Antibody substitutions against a phage tail assembly protein

The target, a phage tail assembly protein: MKESIQEIKLSEPLQFGTERIETLTFRKAKAKDFREMPITPNVGDLLNVAAKLTAQPYSVIDMLSPKDMAEVMKILGELMGDGPETGVKL

The starting antibody Fv, numbered sequentially along each chain: VH: QVQLVQSGAEVKKPGSSVKVSCKASGGTLDNYFVGWVRQAPGQGLEWVGSVIVYHDDTNYARKFQGRVTITADKSSNIAYMELTSLRFEDTAVYYCARGYVDGVRVGGKSRGYEMTVWGQGTTVTVSS VL: QSALTQPPSASGSPGQSVTISCTGTYNDVELINRISWYQQHAGKVPKLMIFEVSNRPSGVPDRFSGSKSGNTASLTVSGLQAEDEADYYCSSYDINDEYFVFGGGTKLTVL

None of these antibodies was made or assayed, so every structure and binding effect described is a prediction.

The first candidate carried heavy G103I and was far inferior to the starting design, the initial reference, by the score. Heavy Gly103, in CDR-H3, had formed a backbone-to-backbone hydrogen bond with target Glu22. With isoleucine there, the antibody could not be placed on the target reliably. A bulky, branched side chain may have disturbed the loop, but the model was too uncertain to show this.

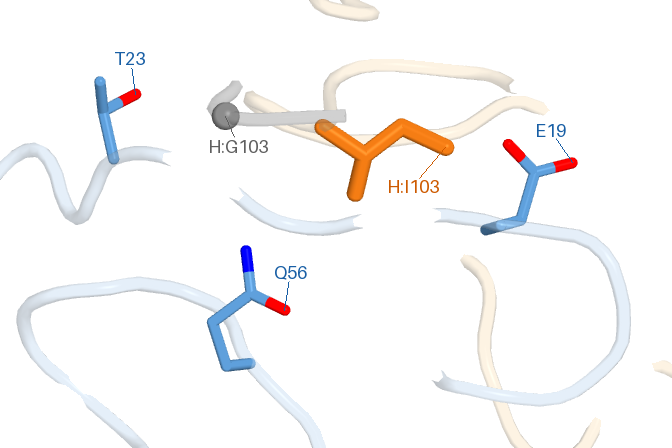
Heavy G103I near target Glu19, Thr23 and Gln56, with the old side chain gray, the new one orange and target residues blue. In every panel, a dashed line is a polar contact in that particular model; a bond that most other predictions lack is treated as absent in the text.

With heavy H55Y, in CDR-H2, predicted binding was greatly reduced. The histidine had hydrogen-bonded to the backbone of target Ala51 and Gln56 while lying against Ala51, Lys52, Ala55 and Tyr58. Tyrosine kept all this and added packing on Gln56, although heavy Ile52 lost touch with target Ala55. The contacts hardly explained so large a drop; the bigger ring may have fitted poorly beside the target's helix.

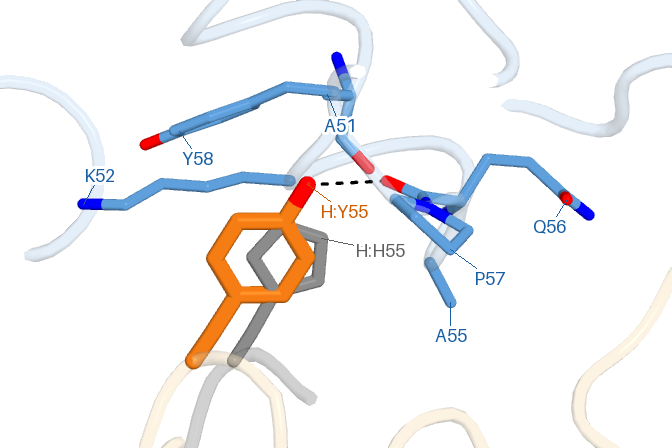
Heavy H55Y among target Ala51, Lys52, Ala55, Gln56 and Tyr58.

Heavy V104H left predicted binding essentially unchanged. This CDR-H3 valine had rested against target Glu19, and histidine formed a hydrogen bond with it instead. A polar partner suits glutamate, but an exposed hydrogen bond competes with water, which may be why the exchange brought no gain. Valine stayed.

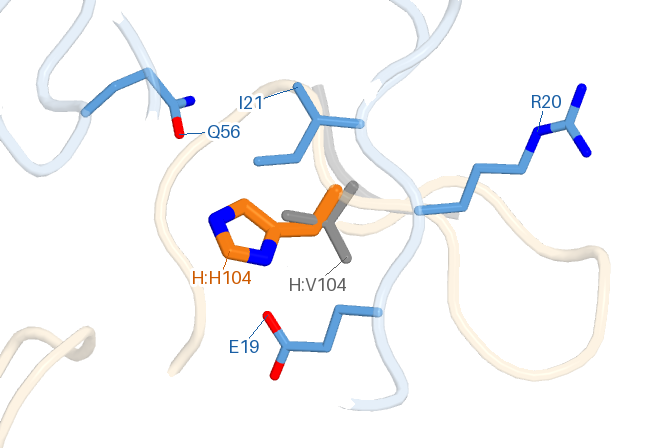
Heavy V104H with target Glu19, Arg20, Ile21 and Gln56.

Next came heavy Y54F, in CDR-H2, and computed binding went up. Tyrosine had packed against target Pro57 and Tyr58 and hydrogen-bonded to the Tyr58 backbone. Phenylalanine, lacking the hydroxyl, lay along target Ala55, Gln56 and Pro57 instead. Heavy Ile52 and His55 lost contact with Ala55, and heavy Asp57 lost its salt bridge to target Arg27. A nonpolar ring seated on this loop was apparently worth more than those losses. This candidate became the reference.

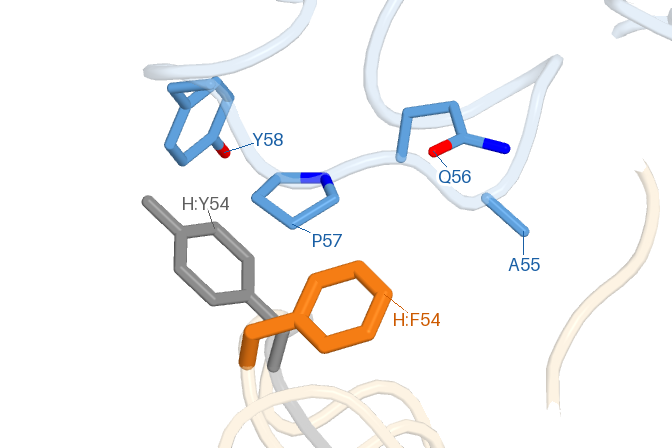
Heavy Y54F beside target Ala55, Gln56, Pro57 and Tyr58.

The pairing of heavy V104D with light I95K was much inferior by the score. Heavy Val104 had touched target Glu19 and Ile21, whereas aspartate kept only Ile21. In CDR-L3, light Ile95 had packed against target Ile5, Thr25 and Arg27, and lysine lost Arg27. Each substitution brought a charge close to a like charge on the target, so repulsion was plausible at either site, though their effects could not be separated.

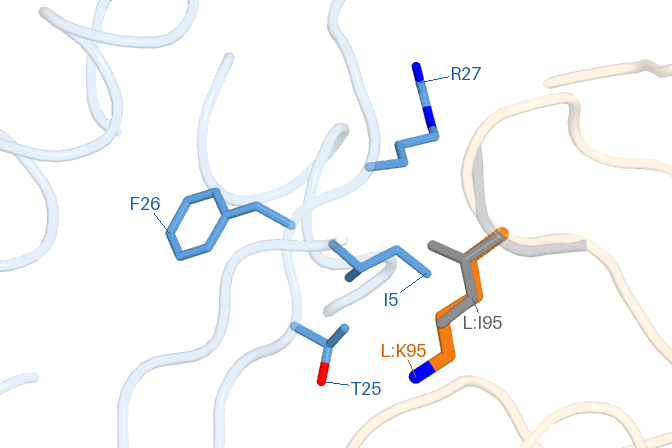
Light I95K near target Ile5, Thr25 and Arg27.

Combining heavy N31I and heavy F54I reduced predicted binding. In CDR-H1, isoleucine retained the asparagine's contact with target Phe16 and also reached Pro57. At heavy position 54, isoleucine held only Pro57, giving up target Ala55 and Gln56. The loss of the flat ring was a reasonable suspect, but neither substitution was tested alone.

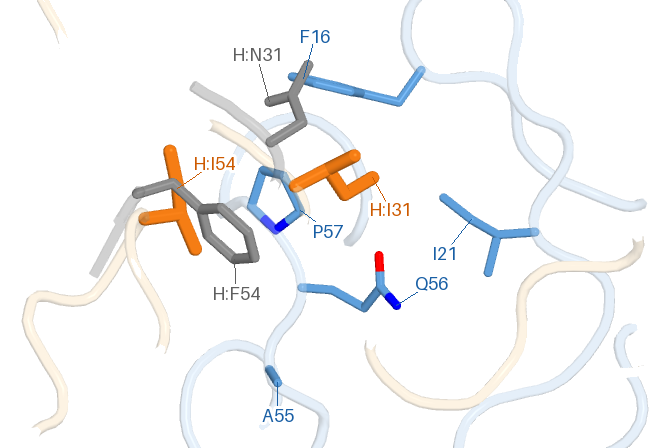
Heavy F54I and N31I with target Phe16, Ala55, Gln56 and Pro57.

Computed binding went down sharply for heavy F54E together with light E30R. Glutamate found no lasting partner where phenylalanine had covered target Ala55 to Pro57. Light Glu30, in CDR-L1, had only grazed target Ile5, while the arginine lay against Ala55 in a different overall binding pose. A charge would be expected to suit the phenylalanine's site poorly, yet either substitution could have driven the rearrangement.

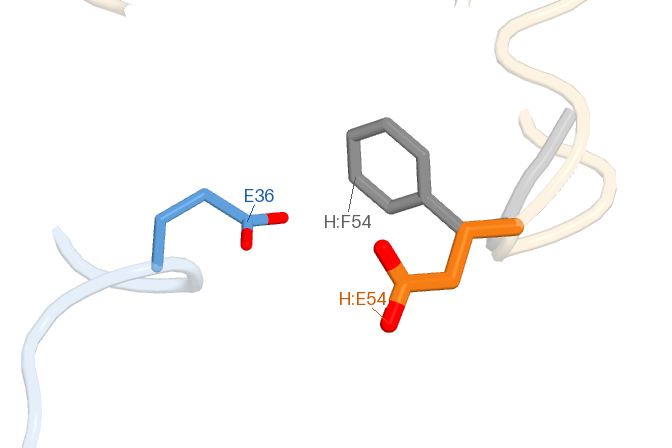
Heavy F54E near target Glu36, with the old antibody laid onto the new pose.

A candidate with heavy G103H proved inferior by the score. Histidine packed against target Thr25 in place of the glycine's backbone bond to Glu22. Nearby, heavy Asp102 lost its hydrogen bond to Thr25, and heavy Tyr100 came away from target Glu19. As with isoleucine, a bulky residue here seemed to unsettle CDR-H3.

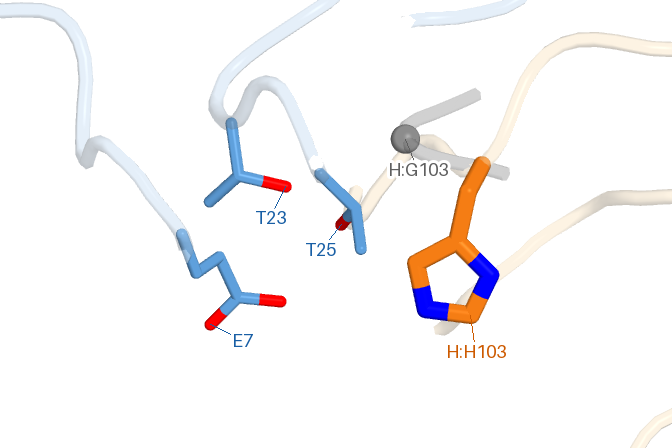
Heavy G103H with target Glu7, Thr23 and Thr25.

Heavy H55W lowered computed binding by a wide margin. Tryptophan preserved the hydrogen bonds to the backbone of target Ala51 and Gln56 and extended the packing to Lys52 and Ala55. However, heavy Phe54 shifted off Ala55 and Gln56 and onto Tyr58. Both larger aromatics had now fared badly despite touching more of the target, suggesting a site sized for histidine.

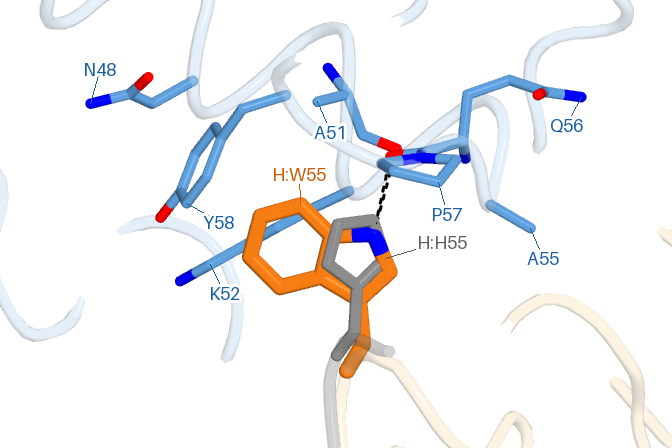
Heavy H55W among target Ala51, Lys52, Ala55, Gln56 and Tyr58.

For light D97Y, in CDR-L3, predicted binding was reduced. The aspartate's salt bridge with target Lys28 gave way to a hydrogen bond from tyrosine. This part of the target is rich in basic residues, including Arg27, Lys28 and Lys30, so a neutral side chain probably complemented it less well than an acid.

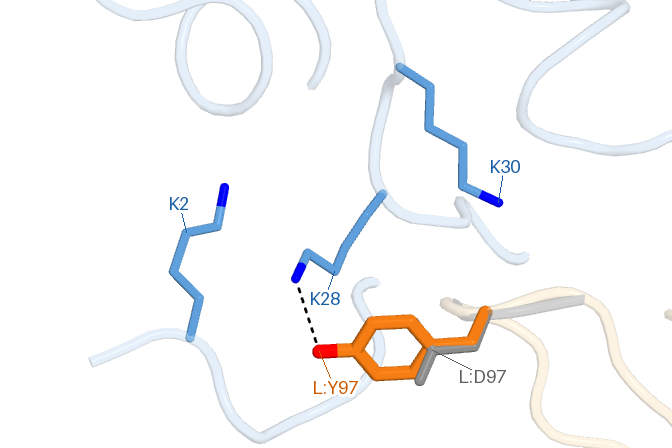
Light D97Y near target Lys2, Lys28 and Lys30.

Heavy N31Y was about level with the reference by the score. Tyrosine kept the contact with target Phe16 and added Pro57, just as isoleucine had. The extra packing earned nothing evident, which suggested a tolerant position, and the asparagine was retained.

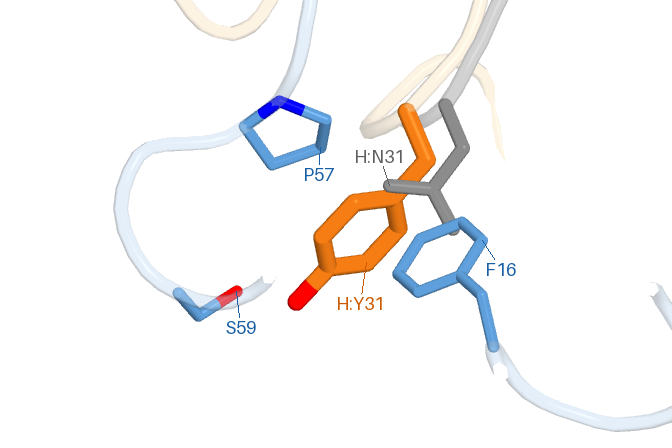
Heavy N31Y beside target Phe16, Pro57 and Ser59.

After light D94V, in CDR-L3, computed binding stayed much the same. The aspartate had formed a salt bridge with target Lys2, and valine made no persistent contact. That bridge, at the very start of the target chain, seemed more dispensable than the one to Lys28. The substitution was not kept.

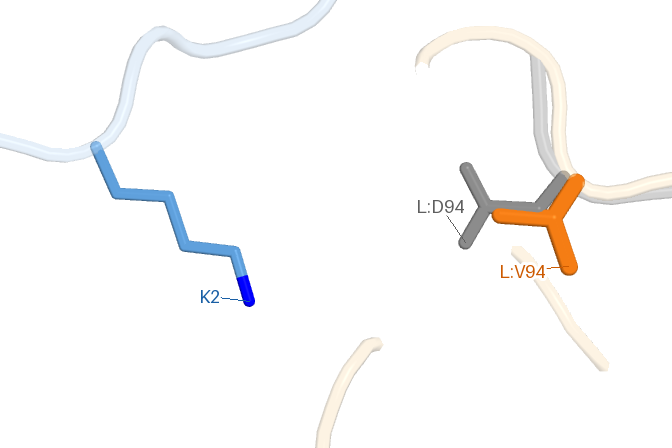
Light D94V near target Lys2.

Heavy V101P and heavy D102G, introduced together in CDR-H3, improved predicted binding. Valine had packed on target Ala55. Aspartate had hydrogen-bonded to target Thr25 and, through its backbone, to Gln56, but sat close to the like-charged Glu7. Proline and glycine only brushed the target around Ala55 and Gln56. Meanwhile heavy Tyr100 moved from target Glu19 to Phe16 and gained a hydrogen bond to Gln56, and the backbone of heavy Gly103 switched from target Glu22 to Thr25. Relief of repulsion, a reshaped loop or both may have been responsible. The pair was carried forward in the new reference.

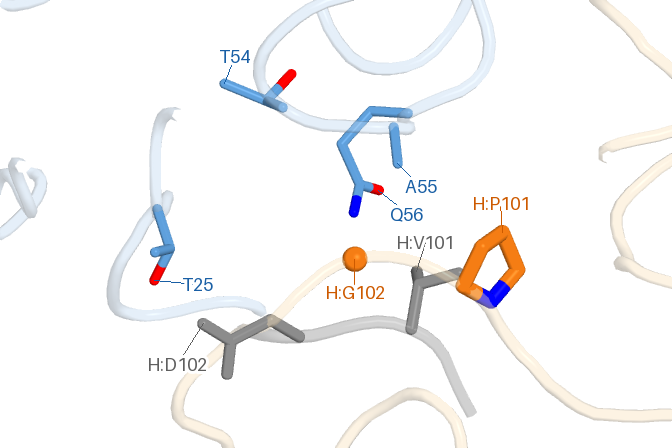
Heavy D102G and V101P with target Thr25, Thr54, Ala55 and Gln56.

The candidate bearing heavy G108L and light D97P was far inferior by the score. Heavy Gly108, in CDR-H3, had made a backbone hydrogen bond to target Glu22, and light Asp97 had paired with target Lys28. Neither replacement kept a stable contact. The result agreed with the earlier cost of removing that aspartate, although leucine may also have distorted CDR-H3.

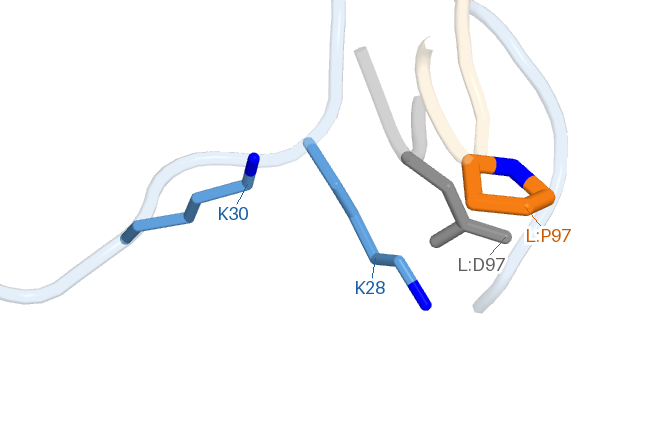
Light D97P near target Lys28 and Lys30.

With heavy G103D, computed binding went up. Aspartate kept a backbone hydrogen bond to target Thr25, though the glycine's backbone-to-backbone pairing with it was lost. Heavy Val106 moved from target Arg20 to Ile21, and heavy Tyr100 let go of Gln56. The new side chain had no clear partner, so the contacts left the gain largely unexplained. It is more compact than histidine and less greasy than isoleucine, but it also entered a loop already altered at positions 101 and 102, which may have mattered. This candidate became the reference.

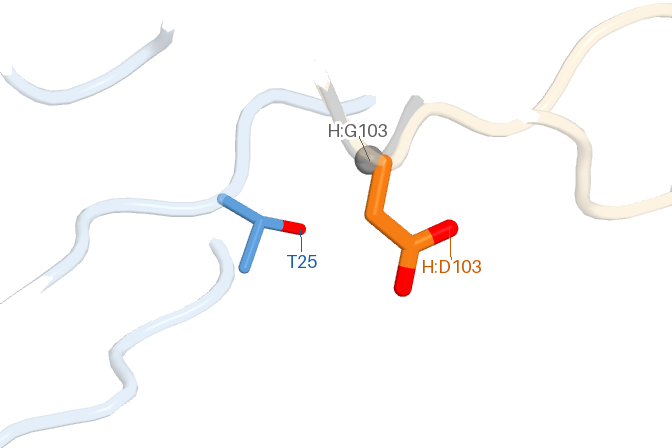
Heavy G103D beside target Thr25.

Predicted binding was strongly reduced by heavy R111T combined with light N96T. Heavy Arg111, in CDR-H3, had formed a salt bridge with target Glu19, and threonine made no steady contact. Light Asn96, in CDR-L3, had packed against target Ile5 and Lys28, hydrogen-bonding to the Lys28 backbone and, through its own backbone, to Lys30. Threonine there merely packed against Ser4 and Lys28. Both chains lost polar contacts, so the cost could not be assigned to one.

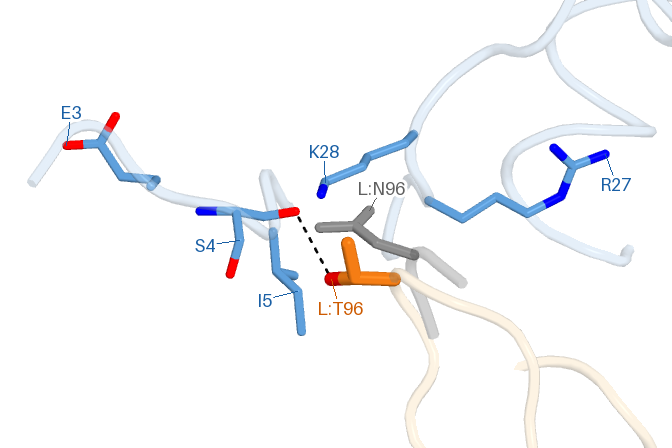
Light N96T among target Ser4, Ile5, Arg27 and Lys28.

Heavy R105H, in CDR-H3, was inferior by the score. Arginine had lain against target Thr23 while its backbone bonded to Glu22 and Thr23. Histidine packed against Glu22 and paired with the Arg20 backbone instead. Heavy Val106 lost target Ile21, and heavy Gly107 lost its bond to Glu22. The loop appeared to have slipped along the target's strand, and arginine was kept.

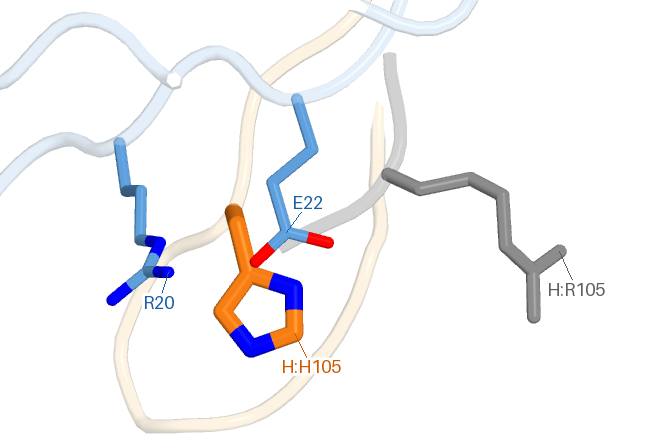
Heavy R105H near target Arg20 and Glu22, with the old antibody laid onto the new pose.

The best design overall carried heavy Y54F, V101P, D102G and G103D, with the light chain unaltered. It was far superior to the starting design by the score, and its interface was modelled with confidence.

Its sequence: VH: QVQLVQSGAEVKKPGSSVKVSCKASGGTLDNYFVGWVRQAPGQGLEWVGSVIVFHDDTNYARKFQGRVTITADKSSNIAYMELTSLRFEDTAVYYCARGYPGDVRVGGKSRGYEMTVWGQGTTVTVSS VL: QSALTQPPSASGSPGQSVTISCTGTYNDVELINRISWYQQHAGKVPKLMIFEVSNRPSGVPDRFSGSKSGNTASLTVSGLQAEDEADYYCSSYDINDEYFVFGGGTKLTVL

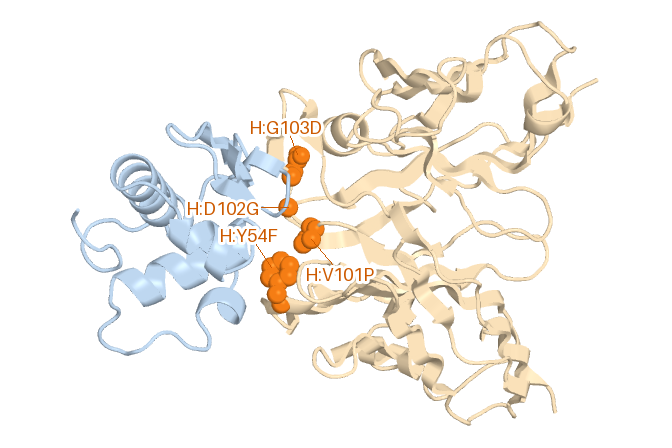
The whole final complex, with the target pale blue, the antibody pale orange and the side chains that differ from the start as orange spheres.

Against this target, the predictions favor a nonpolar aromatic ring at heavy 54, lying over target Ala55 to Pro57, and histidine at heavy 55, bonding to the backbone of target Ala51 and Gln56. In CDR-H3 they favor proline, glycine and aspartate together at heavy 101 to 103, with heavy Arg105, Gly107 and Gly108 offering backbone bonds around target Glu22 and heavy Arg111 facing Glu19. The basic patch of target Arg27, Lys28, Lys30 and Lys32 was met by acids at heavy 57, light 97 and light 98, supported by light Ile95 and Asn96, although of these only light 97 was varied alone.

Heavy 31, heavy 104 and light 94 each tolerated a substitution without benefit. The predictions disfavor larger rings at heavy 55, bulky residues at heavy 103, histidine at heavy 105 and loss of the acid at light 97. Less certainly, since the evidence came from paired substitutions, they discourage charge at heavy 54, an acid at heavy 104 and a base at light 95.